The target is a PaaI family thioesterase from an unclassified Paraburkholderia. The site comprises its N-terminal strand, the face of a neighbouring helix and nearby loops.

Target sequence: MYFRKSERGHVVGMYVREAHRNLGQMMHGGAVCMLADTAITWASKYSRQPAVRVLTTGLTVNFMGNAEPGDWVEAHVDVLRSGKRVIFSDCRIWANAKCIAQASGQFQVMGEIDS

Starting minibinder, 70 residues: SSESLPDKVMKLIDFIEEEAPKLSEEELEEKVKEKVKEMGLDGVNVEFSFNGKNPKKVEDIEIEVPESLQ

A model of the two together, with the target as the first chain:
Amino acid sequence: MYFRKSERGHVVGMYVREAHRNLGQMMHGGAVCMLADTAITWASKYSRQPAVRVLTTGLTVNFMGNAEPGDWVEAHVDVLRSGKRVIFSDCRIWANAKCIAQASGQFQVMGEIDS
Amino acid sequence: SSESLPDKVMKLIDFIEEEAPKLSEEELEEKVKEKVKEMGLDGVNVEFSFNGKNPKKVEDIEIEVPESLQ
């Protein structure tokens, strides 16, 4: 799995594997959800200093395209609001230049990560 | 209480961002290799680039985690 941080934001990427294949020979929806959850959770936890522990209270994934085994896919995260008690973030998942999914996450803040 | 892989990745990123203004690119590469070993992340590939400005700082950090660590 691939992680990038820059001033432009957080990115998580992966190659689609044969194990991620659905019956239609495309990337399984569960693998797309796993990538989205990983990316959004990572960016939300580190959306401020000090970083926080979070509990996922909602994840919605909208599928709008497909990827195949061997494709490179990236989730680009946007932290929409980092509140005292609740964090809202979303991402877009790209197979090259094609957006294949959009996801939104909601997180309860559980405390700080600094110990 | 166990630290997740994404949390370890973020600690490594924070280390790189903190050390980069203090070190040459070569020195930073060596310090990063030491930190990777210390964190039990052997096999992780780390790439970073600097801005072309003063003060110098790291612009992008990319971390590839092999399947064996996932």

All structures and binding effects here are computed, not measured. Each design adds mutations to the template, the best binder so far, which is replaced only when a design improves on it.

Q: Binder E64, in strand 2, only grazes target M1 and Y2. Is E64Q predicted to impair binding?

A: Yes, predicted binding is impaired. Q64 packs and hydrogen-bonds with target Y2, but binder E62 trades Y2 for a salt bridge to target R4, and binder D60 loses its hydrogen bond to target S6. The rearrangement may cost more than it gains.

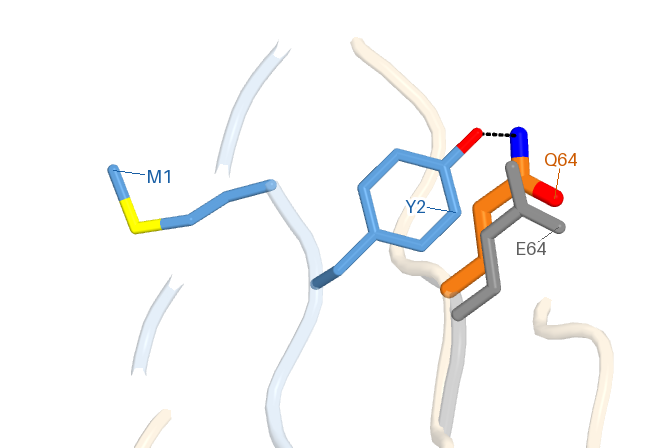
E64Q beside target M1 and Y2, with the old side chain gray, the new one orange and target residues blue. Here and below, any dashes link polar atoms that lie close in one sampled model; a bond that most other predictions lack is treated as absent in the text.

Q: Binder I61, in strand 2, pairs backbones with target K5. Before I61E goes on an order sheet, is it expected to hurt binding?

A: Yes, modelled binding suffers badly, and no reliable pose emerges. Glutamate keeps the same backbone groups, so the trouble probably lies in replacing a hydrophobic side chain with a charged one.

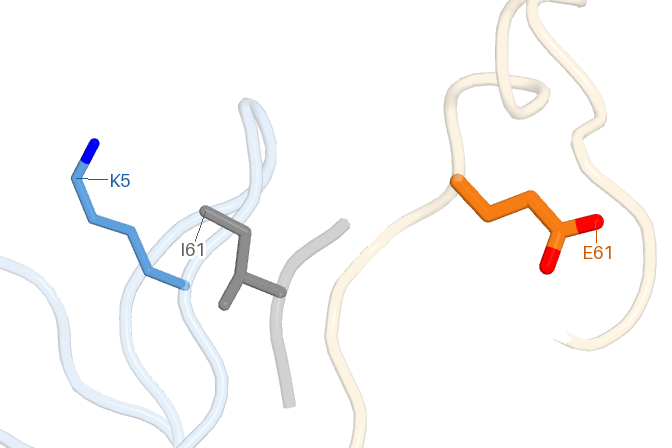
I61E laid onto the earlier pose, with target K5.

Q: Binder V9 (helix 1) rests on target F3, binder I63 (strand 2) pairs with F3's backbone, and binder loop residue E67 salt-bridges target R17. True or false: V9Q+I63T+E67D would cost predicted binding.

A: True, much predicted binding is lost, and the binder's placement becomes uncertain. Added polarity around target F3 is a plausible cause, though no mutation can be singled out.

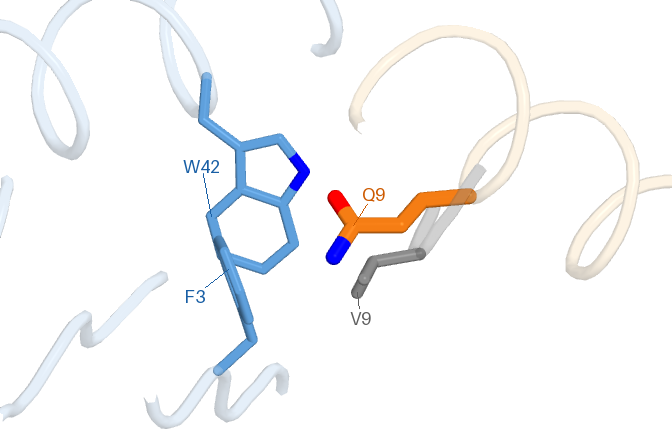
V9Q laid onto the earlier pose, with target F3 and W42.

Q: Say we make V9A alone, shortening the side chain on target F3. Predicted gain, loss, or no real change?

A: A predicted loss. A9 still touches F3, and binder E64 engages target Y2, but the hydrogen bonds from binder D60 to target S6 and binder E62 to Y2 disappear. Alanine may fill the space less well.

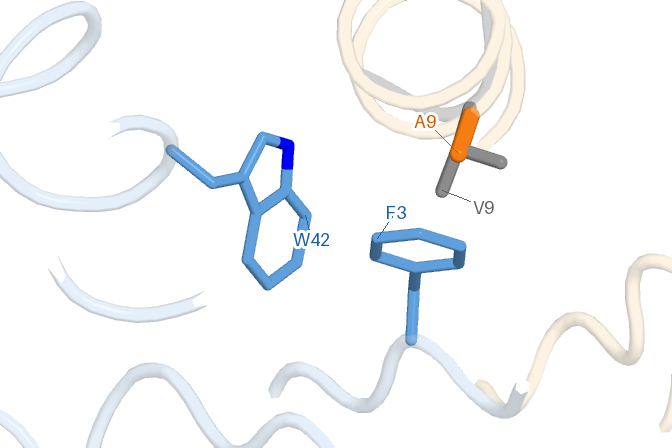
V9A with target F3 and W42.

Q: V9F+E67D changes the binder residues touching target F3 and R17. Is it expected to bind more strongly than the template, or more weakly?

A: Far more weakly, by prediction, with no dependable pose. Phenylalanine may crowd F3, or aspartate may fall short of R17; this design cannot separate the two.

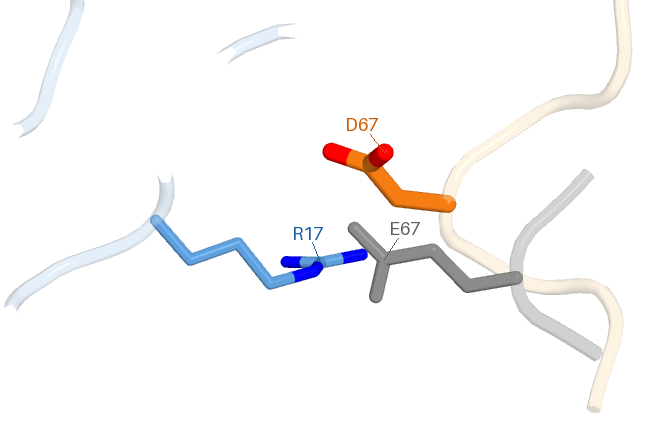
E67D with target R17.

Q: Binder I63 shares a backbone hydrogen bond with target F3. Does I63R impair modelled binding?

A: Yes, modelled binding is severely impaired, and the complex cannot be predicted with confidence. A long, charged side chain probably fits poorly in the middle of this strand pairing.

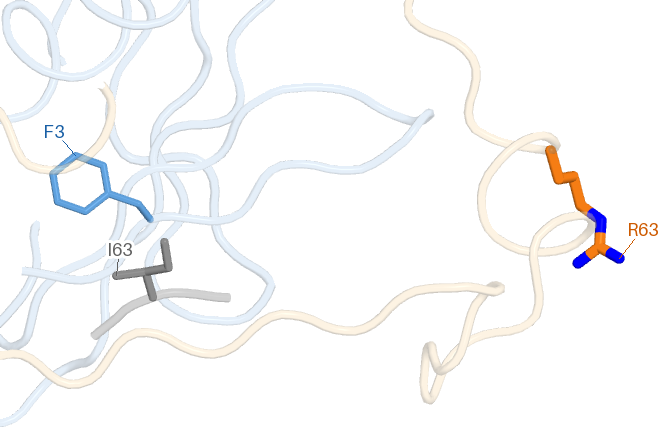
I63R laid onto the earlier pose, with target F3.

Q: Binder P6, in helix 1, lies against target F3 and W42, while binder I61 and V65 pair with target K5 and M1. Before ordering P6F+I61P+V65A, should we expect it to hurt?

A: Yes, predicted binding suffers greatly, leaving no trustworthy pose. Proline lacks the amide hydrogen used in strand pairing, which makes I61P a suspect, but either other mutation could contribute.

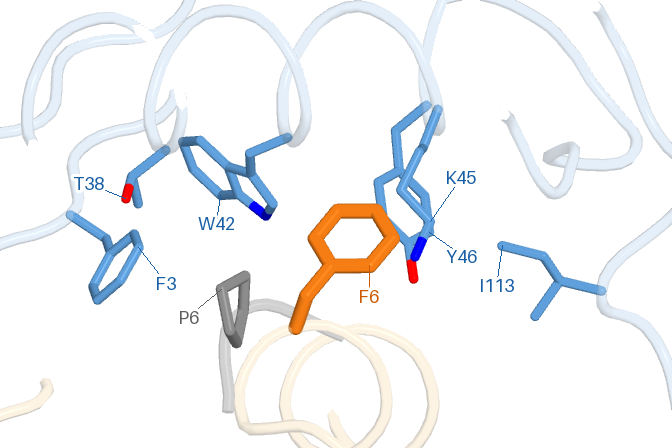
P6F laid onto the earlier pose, with target F3, T38, W42, K45, Y46 and I113.

Q: Binder E64 makes only glancing contact with target M1 and Y2. True or false: E64F would cost predicted binding.

A: False; it gains predicted binding and becomes the template. F64 packs against target Y2. Since glutamine also removes the charge yet does worse, the benefit probably comes from the aromatic ring meeting the tyrosine.

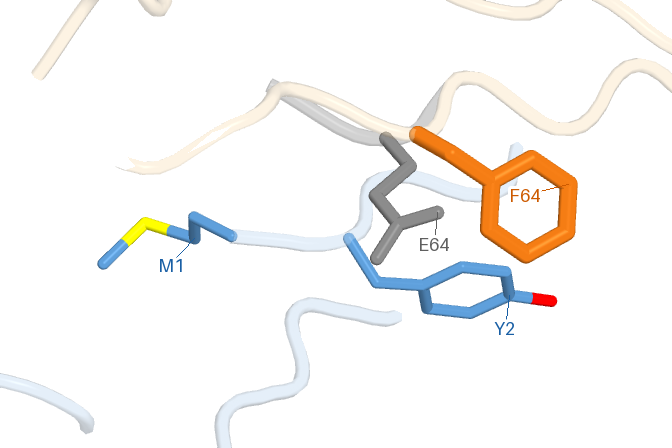
E64F with target M1 and Y2.

Q: In strand 2, binder E59 brushes target K5, S6 and E7, and binder D60 hydrogen-bonds to S6. Say we introduce E59D+D60E. Predicted gain, loss, or no real change?

A: A predicted gain, and both mutations join the template. E60 packs against target R4 and S6 and salt-bridges target R8. Its longer reach may outweigh D59's placement near the like charge of target E7, though neither mutation is tested alone.

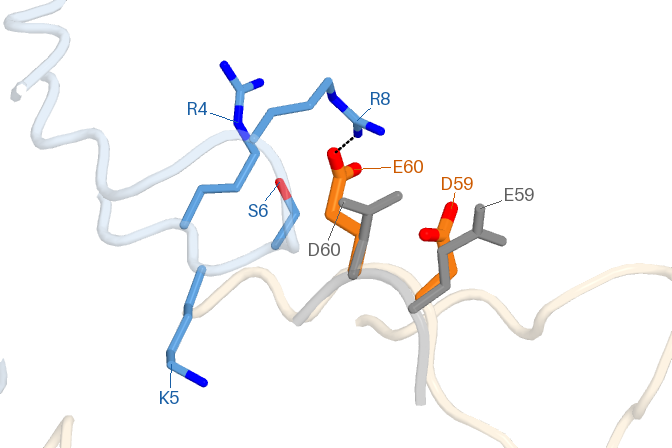
D60E and E59D with target R4, K5, S6 and R8.

Q: Binder D7, in helix 1, salt-bridges target K45 and hydrogen-bonds to target Y46. Is D7Y modelled as a stronger binder than the template, or a weaker one?

A: A weaker one, as modelled. Y7 reaches target I113 but gives up both polar links. Binder P6 also loses its hold on target W42, and new packing between binder E17 and target K5 apparently cannot compensate.

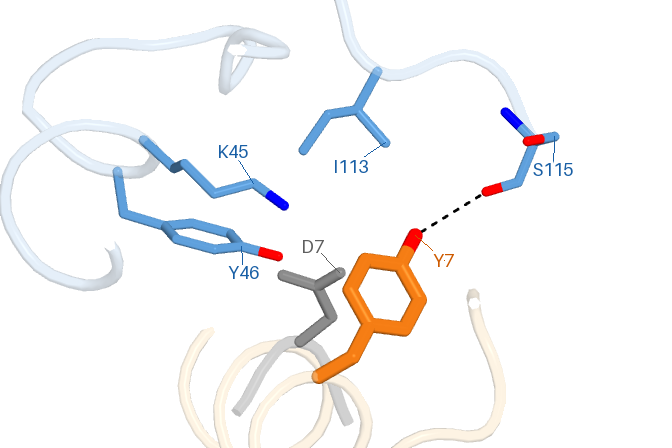
D7Y with target K45, Y46, I113 and S115.

Q: Binder E62, in strand 2, hydrogen-bonds to target Y2 and lies against Y2 and R4. Does E62D impair predicted binding?

A: No; predicted binding is about the same, and the template stays. D62 keeps the Y2 contacts and salt-bridges R4, so either acid seems to serve.

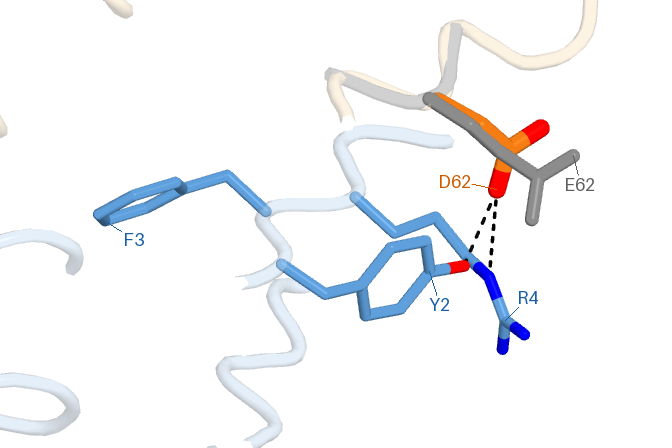
E62D with target Y2, F3 and R4.

Q: D7M replaces the aspartate that holds target K45 and Y46. Before it goes on order, is it predicted to hurt?

A: Yes, computed binding suffers. M7 merely leans on K45, and binder P6 again loses target W42. Together with D7Y, this suggests that aspartate's polar bonds help seat the start of helix 1.

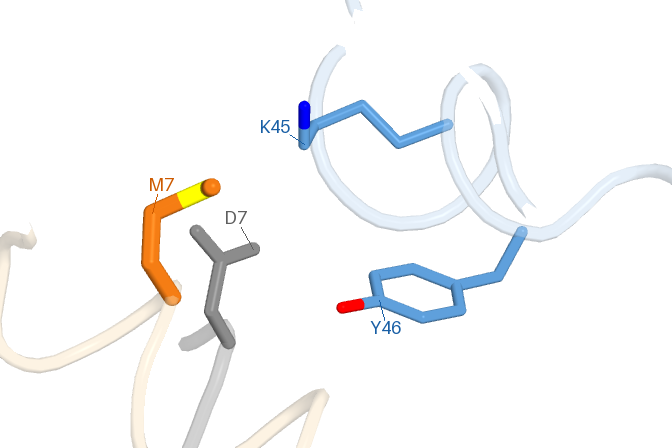
D7M with target K45 and Y46.

Q: Binder M10, in helix 1, contacts target K5, W42 and Y46; binder D7 holds target K45 and Y46; binder E62 meets target Y2 and R4. True or false: D7V+M10A+E62F would cost predicted binding.

A: True, the predicted loss is large, with no convincing pose. Removing D7 is a likely contributor given the single mutations there, but the other effects remain unresolved.

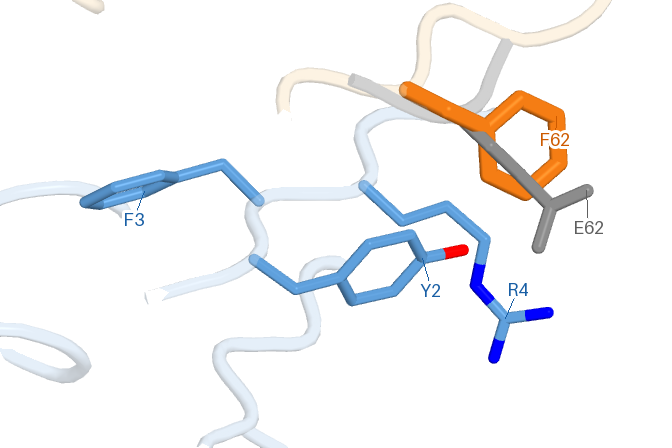
E62F with target Y2, F3 and R4.

Q: Binder I13, in helix 1, sits against target K5 and W42, and binder E60 bridges to target R8. Say we build I13L+E60D. Predicted gain, loss, or no real change?

A: A large predicted loss. L13 keeps its contacts and adds target Y46, binder D14 hydrogen-bonds to target Q49, and binder E17 packs against K5. D60 regains its hydrogen bond to target S6 but lets go of target R4 and R8. The missing bridge or leucine's different shape may outweigh the added contacts.

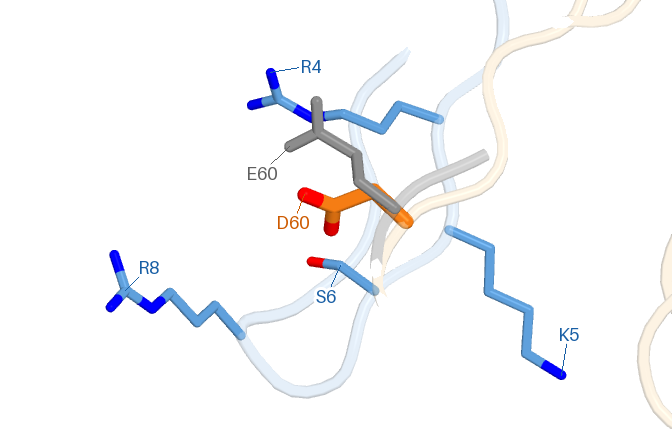
E60D with target R4, K5, S6 and R8.

Q: Binder I61 pairs with target K5. Is I61Y predicted to be a stronger binder than the template, or a weaker one?

A: Neither; predicted binding is roughly equivalent, so the template keeps isoleucine. Y61 preserves the backbone bond, although binder E17 loses its salt bridge to K5. The position seems to tolerate a large uncharged side chain far better than glutamate.

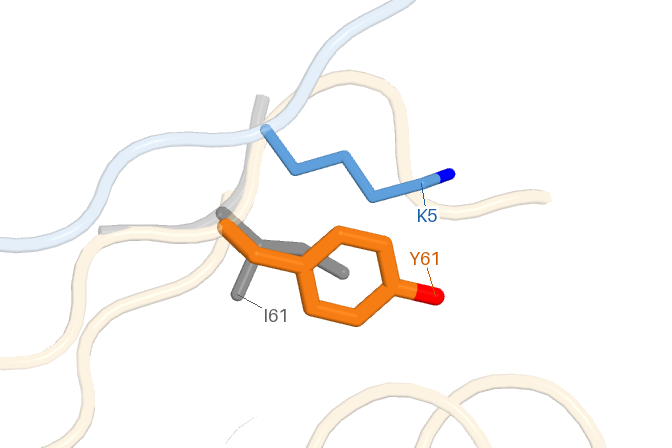
I61Y with target K5.

Q: Binder D7 holds target K45 and Y46, binder D59 lies near target E7, and binder E67 bridges to target R17. Does D7G+D59E+E67Y impair computed binding?

A: Yes, computed binding is greatly impaired. Y67 packs against target Y15 and R17 and bonds to Y15's backbone, but the salt bridge is gone, and E59 hardly reaches the target. G7 makes no lasting contact, while binder P6 loses target F3 and W42. A loosened helix 1 may again be part of the cause.

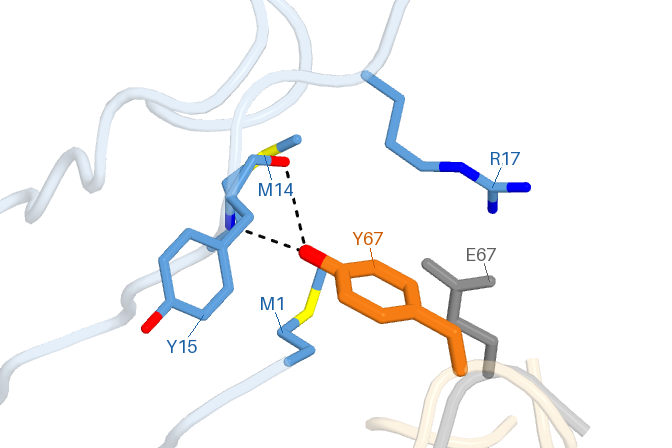
E67Y with target M1, M14, Y15 and R17.

Q: Binder V65, in strand 2, pairs backbones with target M1 and rests on target F3. Before we order V65M, does the prediction say it hurts?

A: Yes, predicted binding suffers. M65 keeps both interactions and adds packing against M1, so the contacts do not explain the loss. Valine's greater preference for strands may matter.

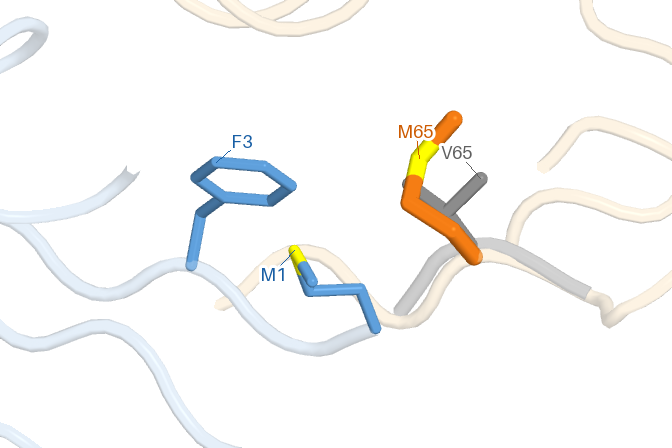
V65M with target M1 and F3.

Q: Binder E62 touches target Y2 and R4, and the binder's terminal Q70 packs against target M1 and bonds to its backbone. True or false: E62Y+Q70R would cost predicted binding.

A: True, predicted binding falls sharply and the pose is unresolved. A ring at 62 may fit poorly, or R70 may be repelled by target R17; neither is tested alone.

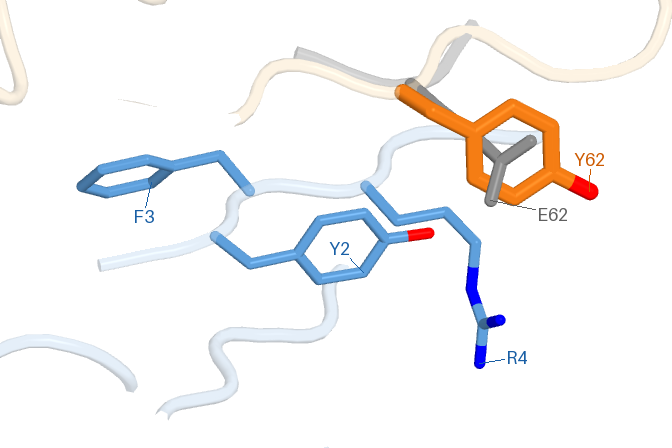
E62Y with target Y2, F3 and R4.

Q: Binder M10 touches target K5, W42 and Y46, binder I63 pairs with target F3, and binder Q70 holds target M1. Say we make M10G+I63V+Q70E. Predicted gain, loss, or no real change?

A: A large predicted gain, and all three enter the template. G10 only skims W42 and Y46, V63 keeps the backbone bond, and E70 retains M1 while adding a salt bridge to target R17. Binder D7 gains packing and a backbone hydrogen bond with Y46, and binder E17 packs against K5. Less bulk may let helix 1 settle closer, and the new bridge may help, but the credit cannot be divided.

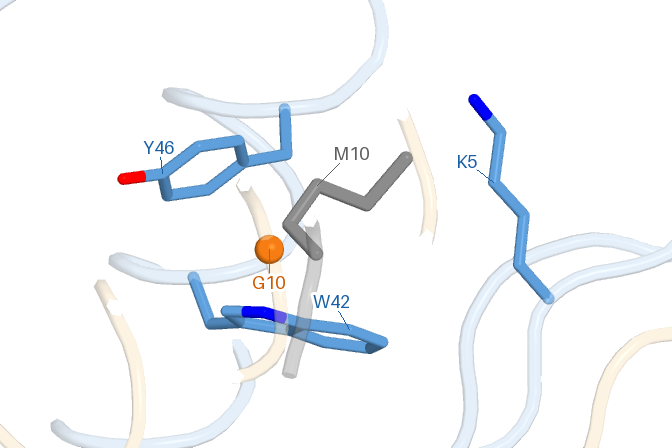
M10G with target K5, W42 and Y46.

This last design is the best overall. It carries M10G+E59D+D60E+I63V+F64's originating mutation E64F, along with Q70E, and is predicted to bind far better than the start, with a confidently modelled interface.

Final sequence: SSESLPDKVGKLIDFIEEEAPKLSEEELEEKVKEKVKEMGLDGVNVEFSFNGKNPKKVDEIEVFVPESLE

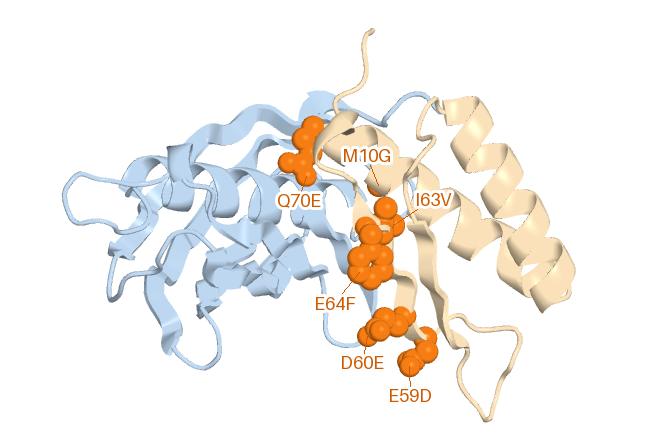
The final complex, with the target pale blue, the binder pale orange and side chains that differ from the start as orange spheres.

The predictions favor a binder strand that pairs with target K5, F3 and M1 through positions 61, 63 and 65. These suit uncharged, largely hydrophobic residues: isoleucine or tyrosine at 61, valine or isoleucine at 63, and valine over methionine at 65. Phenylalanine at binder 64 suits target Y2. Binder acids meet the target's arginines, with glutamate at 60 for R8, either acid at 62 beside R4, and glutamates at 67 and 70 for R17.

In binder helix 1, the predictions favor aspartate at 7 for target K45 and Y46, with binder P6, V9 and I13 covering the aromatic patch of target F3 and W42. Glycine at binder 10 is favored in combination with V63 and E70, but is untested alone.

The changes to avoid are charges at binder 61 or 63, replacing D7, shrinking V9 and, on less direct evidence, proline in the pairing strand or an aromatic ring at 62. Extra contacts alone are no guarantee of better predicted binding.